# Editing a minibinder against 6-carboxy-5,6,7,8-tetrahydropterin synthase

The binder covers a patch of strands and loops on bacterial 6-carboxy-5,6,7,8-tetrahydropterin synthase, where histidines and hydrophobic side chains lie between acidic residues. All structures and outcomes here are computer predictions, untested in the laboratory.

Target sequence: MYELTVRSHFDAAHFLKNYQGKCAHIHGHTWQVEVKIRGNNLDETGMLVDFSLVKKNLRAIAGQLDHSLLNDLAFFKDINPTAENISKIIFYKMEESLKEYPVSVNSVTVWESPGAAATFIKDEEEGGE

Starting binder: SLREEIERVLRRMKAAKDRGDFEEQLRLFEEFEALARQGDPHKHFRAFLAYQAGDPDAFKILQ

The binder has 63 residues in three helices. Each design is made from, and compared with, the best one so far, called the parent. Edited residues always belong to the binder.

## Design 1: Q52->E

Q52, in helix 3, rests against target H27 and G28 and hydrogen-bonds to the G28 backbone. What does an acid do here?

Result: Predicted binding is about the same, so the parent stays. E52 keeps the hydrogen bond but loses the packing, while binder Q25 gains contact with target I26, perhaps compensating.

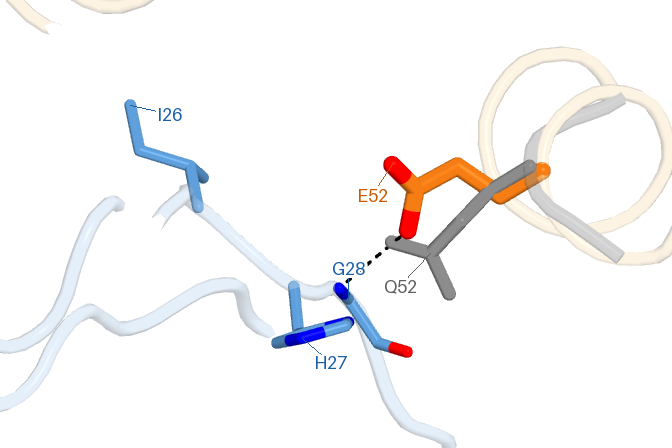
Q52->E near target I26, H27 and G28, with the old side chain gray, the new one orange and target residues blue. Each close-up shows one of several predicted models, with close polar atoms joined by dashes; some don't hold up in repeat predictions, and the text doesn't count them.

## Design 2: F29->I and H42->Y

F29, in helix 2, lies against target A13, I26 and L69. H42, in helix 3, packs and hydrogen-bonds with target H67. How do isoleucine and tyrosine compare?

Result: The pair is predicted to destabilize the complex and is dropped. The variant cannot be placed reliably. Isoleucine may underfill the hydrophobic site, or tyrosine may fit H67 poorly.

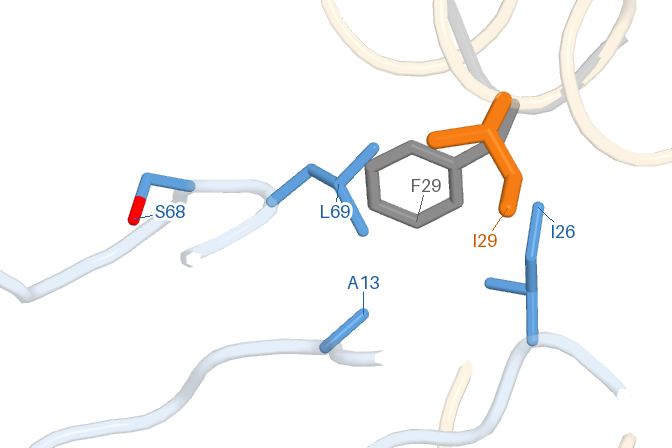
F29->I, overlaid on the parent's pose, near target A13, I26, S68 and L69.

## Design 3: K17->S and F45->A

K17, in helix 1, leans on target H25, and F45, in helix 3, on target H67. What happens when both shrink?

Result: This design is expected to be a weaker binder and is set aside. Its position is uncertain. Losing the F45 ring could leave a gap, but neither edit is tested alone.

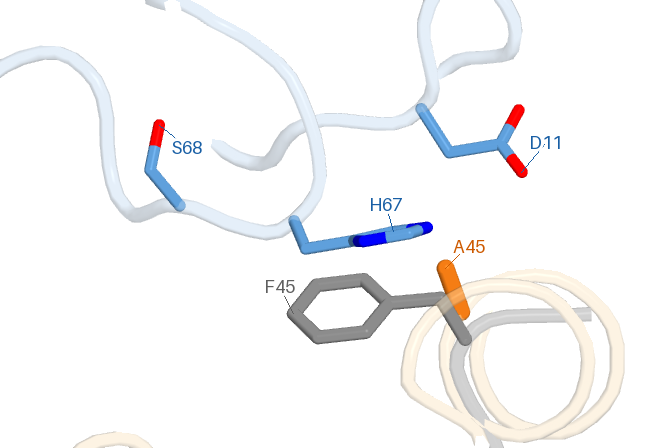
F45->A, overlaid on the parent's pose, near target D11, H67 and S68.

## Design 4: L26->Q and F48->L

L26, in helix 2, touches target I26, while F48, in helix 3, covers target A13 and G28. How do glutamine and leucine fare?

Result: A weaker binder is expected, so the parent stands. No dependable pose emerges. Putting an amide against I26 and removing a flat ring are both plausible costs.

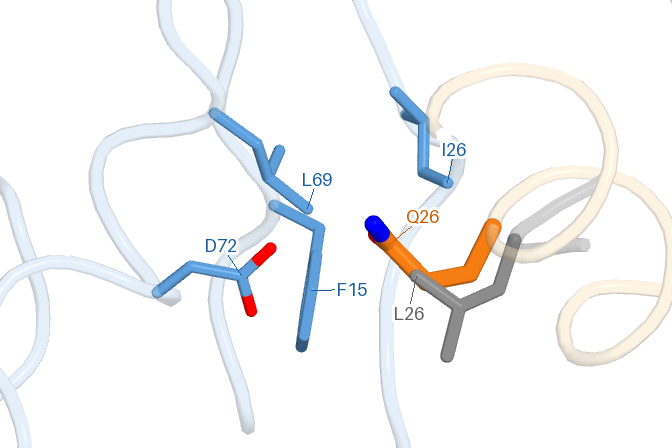
L26->Q, overlaid on the parent's pose, near target F15, I26, L69 and D72.

## Design 5: Q25->F

Q25, in helix 2, hydrogen-bonds to the backbone of target I26. What does an aromatic ring do instead?

Result: The edit is predicted to destabilize the complex and is not kept. The binding geometry is unresolved, but phenylalanine's side chain cannot make that hydrogen bond, a likely cause.

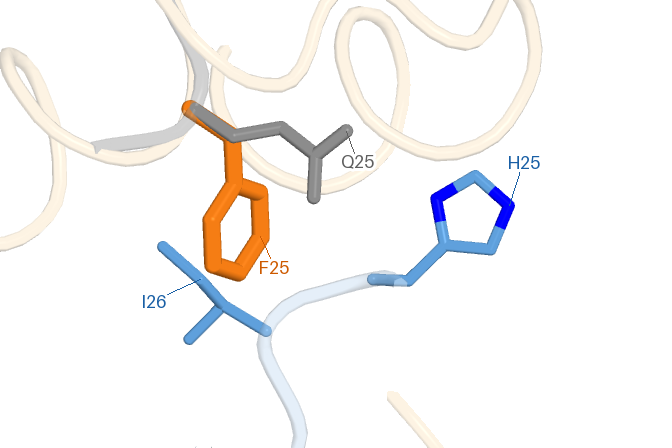
Q25->F, overlaid on the parent's pose, near target H25 and I26.

## Design 6: E33->N

E33, in helix 2, sits near target D72, which is also negative. What follows from a shorter, neutral side chain?

Result: The edit is predicted to stabilize the complex, and this design becomes the parent. N33 only grazes target H67, while binder F45 gains contact with target D11 and A12. Relieving charge repulsion probably lets the binder settle closer.

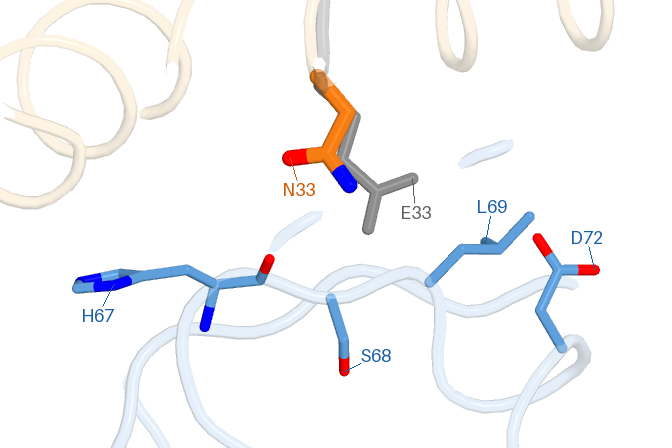
E33->N near target H67, S68, L69 and D72.

## Design 7: F22->Y and Q52->N

F22, in helix 2, nestles against target F15, A24 and I26. Q52 contacts target H27 and bonds to the G28 backbone. What comes of adding a hydroxyl and shortening an amide?

Result: A much weaker binder is expected, and both edits are discarded. The pose is unreliable. The hydroxyl may suit its hydrophobic surroundings poorly, or asparagine may fall short of the backbone.

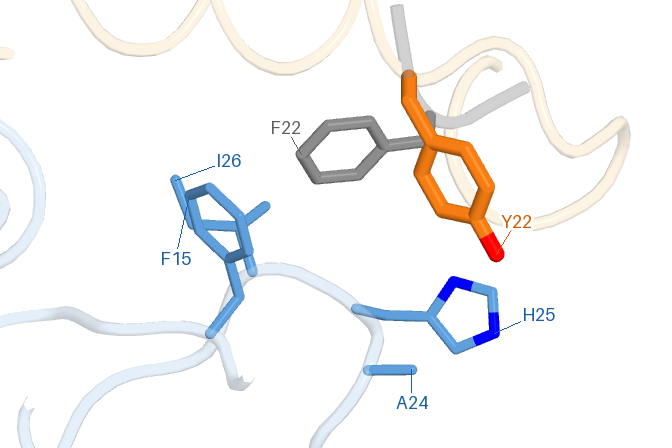
F22->Y near target F15, A24, H25 and I26.

## Design 8: F45->Q

F45 now spans target D11, A12, A13 and H67. How does a flexible amide serve here?

Result: It is predicted to destabilize the complex greatly, so F45 stays. With no clear pose, the reason is an inference: this site seems to need a broad ring, which alanine also lacks.

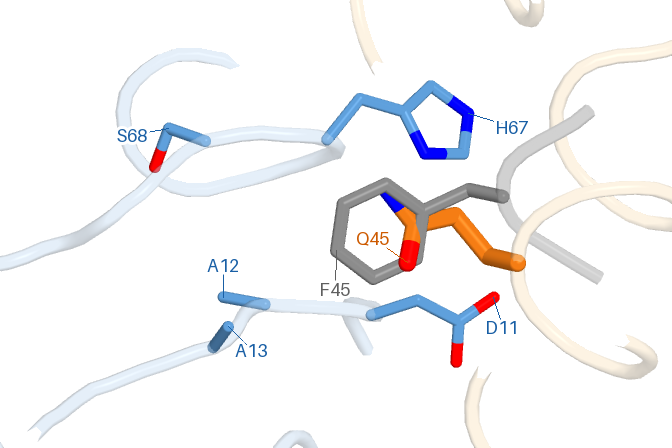
F45->Q near target D11, A12, A13, H67 and S68.

## Design 9: L26->S

L26 makes a hydrophobic contact with target I26. What does serine change?

Result: This design is expected to be a far weaker binder and is dropped. Its placement is doubtful. Serine and the earlier glutamine are both polar, suggesting that target I26 needs a nonpolar partner here.

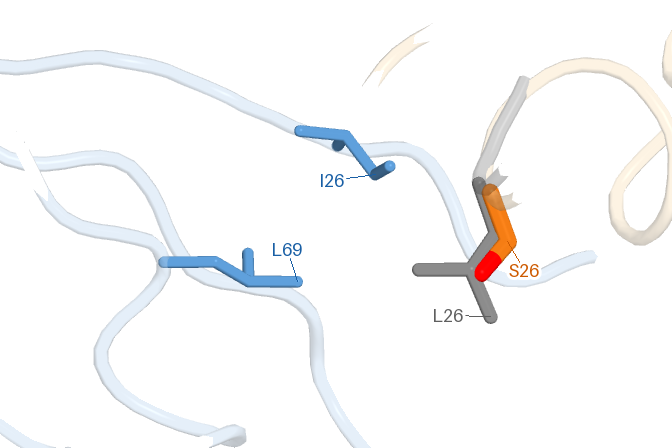
L26->S, overlaid on the parent's pose, near target I26 and L69.

## Design 10: F22->V and Q25->V

F22 meets target F15, A24 and I26, and Q25 bonds to the I26 backbone. How does valine do at both positions?

Result: The complex is predicted to be strongly destabilized, and the parent remains. No trustworthy arrangement is found. Lost ring packing, the lost hydrogen bond or valine's low helix propensity could each contribute.

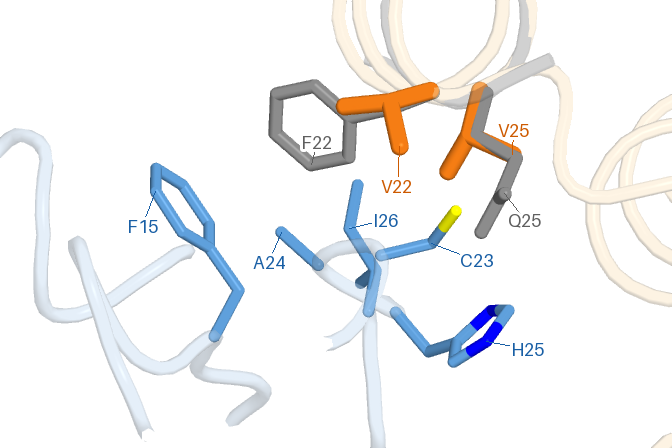
F22->V and Q25->V, overlaid on the parent's pose, near target F15, C23, A24, H25 and I26.

## Design 11: Q52->E

Q52 still packs against target H27 and G28 and bonds to the G28 backbone. What does glutamate do in a parent carrying N33?

Result: This time a weaker binder is expected, so Q52 stays. E52 retains the hydrogen bond and H27 contact but loses G28 packing. That packing also disappears in design 1, so the contacts do not fully explain the difference.

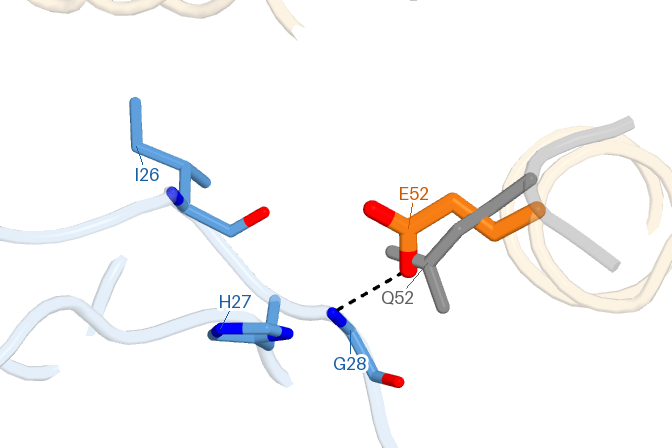
Q52->E near target I26, H27 and G28.

## Design 12: F45->W and L49->I

In helix 3, F45 covers target D11, A12, A13 and H67, and L49 touches target D11, G28 and H29. What do a larger ring and a leucine isomer bring?

Result: Together they are predicted to stabilize the complex greatly, making a new parent. W45 keeps the old contacts and adds target S68, while I49 keeps leucine's partners. Binder Q52 gains a hydrogen bond to the target I26 backbone, and binder P41 loses its packing against H67. Fuller surface coverage may explain the gain, but neither edit can be credited alone.

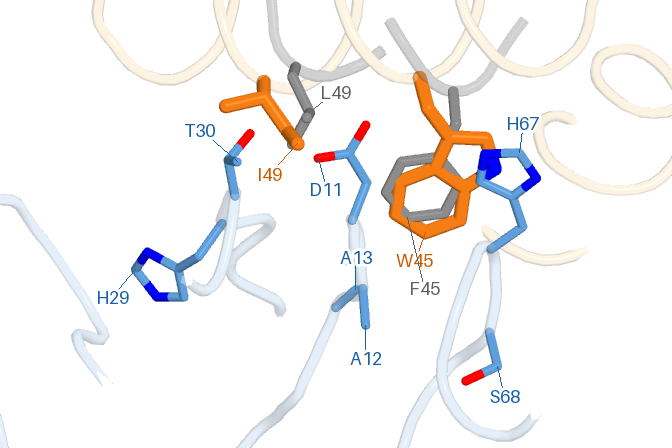
F45->W and L49->I near target D11, A12, A13, H29, T30, H67 and S68.

## Design 13: E5->Q

E5, in helix 1, has no lasting contact with the target. What does neutralizing it do?

Result: Predicted stability is essentially unchanged, and the edit is not kept. Q5 also stays clear of the target, probably too distant to matter.

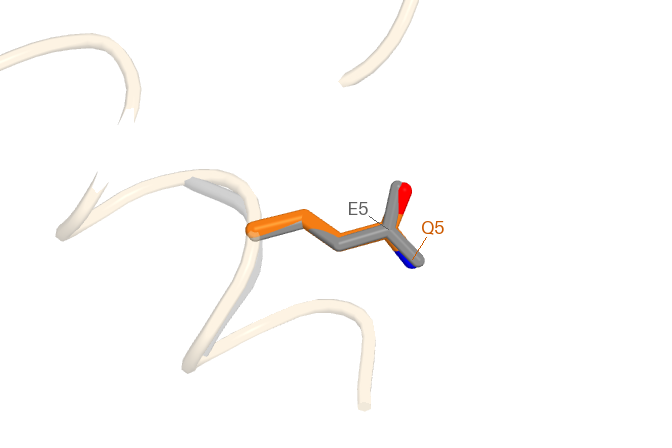
E5->Q, with no target residue close enough to draw.

## Design 14: G20->E and F29->L

G20 lies in a loop without steady target contact, while F29 meets target A13, I26 and L69. What is the effect of glutamate and leucine?

Result: A far weaker binder is expected, so neither carries forward. The docking is uncertain. Leucine, like isoleucine, may not replace the ring, or losing glycine may strain the loop.

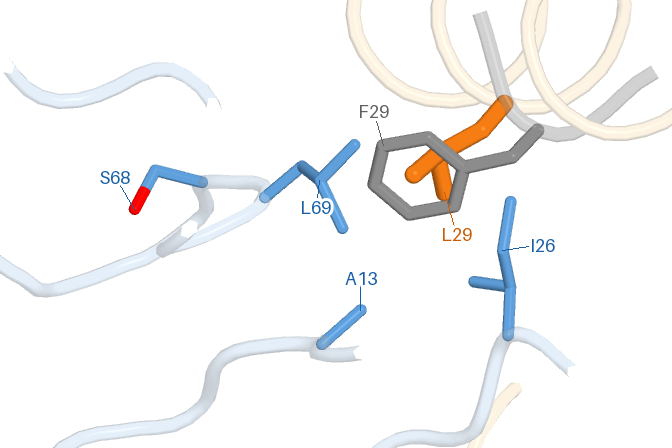
F29->L near target A13, I26, S68 and L69.

## Design 15: F48->Y

F48 now rests on target G28. What does an added hydroxyl do?

Result: This design is expected to bind about as well as the parent, which stays. Y48 keeps the packing and hydrogen-bonds to the G28 backbone. Binder Q52 gains G28 packing but loses its bond to the I26 backbone, so the changes may cancel.

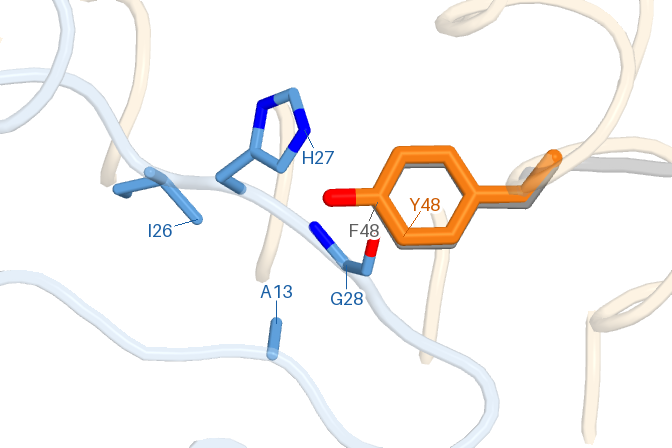
F48->Y near target A13, I26, H27 and G28.

## Design 16: I49->K

I49 lies against target D11, G28 and H29. How does a positive charge fare beside the aspartate?

Result: The edit is predicted to destabilize the complex severely and is dropped. Yet K49 forms a salt bridge with D11, hydrogen-bonds to target T30 and still touches G28 and H29, while binder F22 gains contact with target C23. These contacts do not explain the loss. Stripping water from lysine's charge may cost more than they repay.

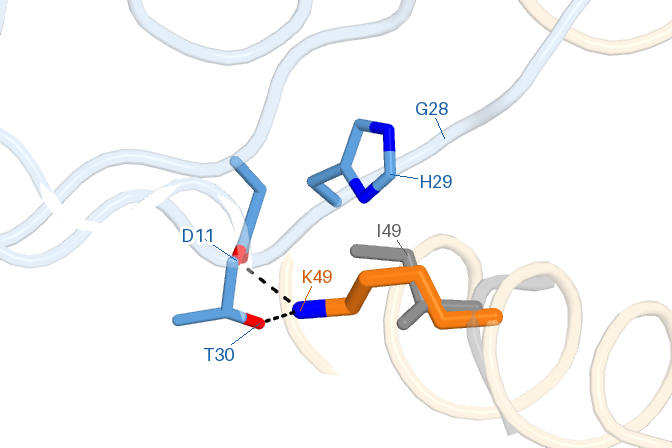
I49->K near target D11, G28, H29 and T30.

## Design 17: K17->G

K17 packs against target H25. What happens without its side chain?

Result: A stronger binder is expected, and this design becomes the parent. G17 scarcely reaches H25, so new contacts do not explain the gain. Lysine may crowd this edge, in which case the loss in design 3 would more likely stem from F45->A.

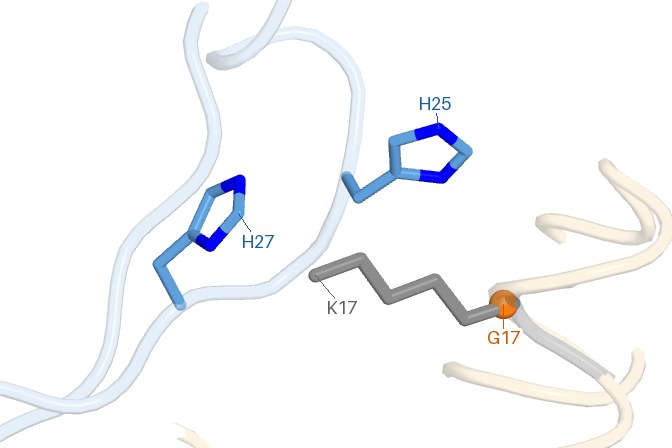
K17->G near target H25 and H27.

## Design 18: P41->I and H42->R

In helix 3, P41 just brushes target H67, while H42 packs against it. What do isoleucine and arginine change?

Result: The predicted stability hardly shifts, so the parent stays. I41 now presses against H67 and R42 makes only glancing contact, apparently an even trade.

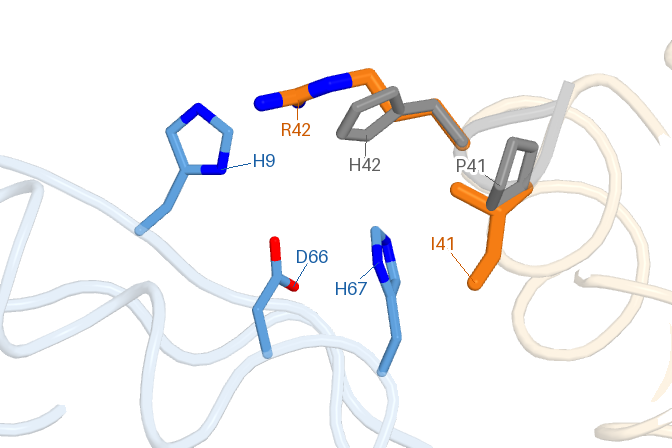
P41->I and H42->R near target H9, D66 and H67.

## What the predictions favor

The best is design 17, carrying K17->G, E33->N, F45->W and L49->I. It is expected to be a much stronger binder than the start, and its interface is modelled with confidence.

Final binder: SLREEIERVLRRMKAAGDRGDFEEQLRLFEEFNALARQGDPHKHWRAFIAYQAGDPDAFKILQ

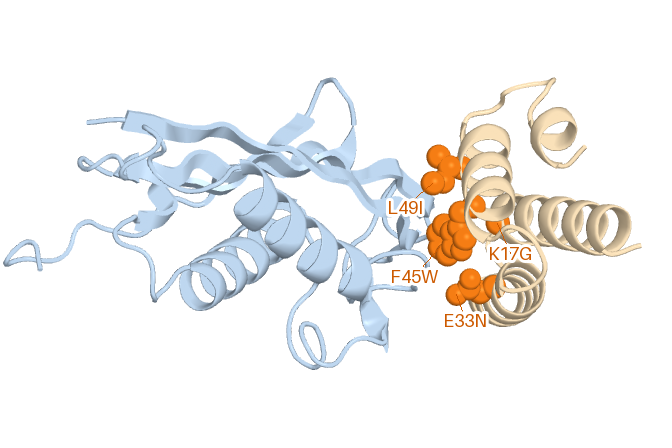
The final complex, with the target pale blue, the binder pale orange and side chains that differ from the start as orange spheres.

The predictions favor hydrophobic cover around target I26, supplied by binder F22, L26 and F29, although the two rings are only changed alongside other edits. In helix 3 they favor a large aromatic at 45, spanning target D11 to A13, H67 and S68, paired with a nonpolar side chain at 49. Tryptophan with isoleucine is the best combination tried. Position 48 accepts phenylalanine or tyrosine over target G28.

Glutamines at binder 25 and 52 suit the target backbone at I26 and G28. Near target D72, neutral N33 is preferred to glutamate, and in the final model it hydrogen-bonds to the H67 backbone. Binder E30 remains near D72, untested. Glycine is preferred to lysine at 17.

The predictions argue against small or polar side chains at binder 26 and 45, phenylalanine at 25, acids at 33 and 52, and lysine at 49, even though it forms a salt bridge.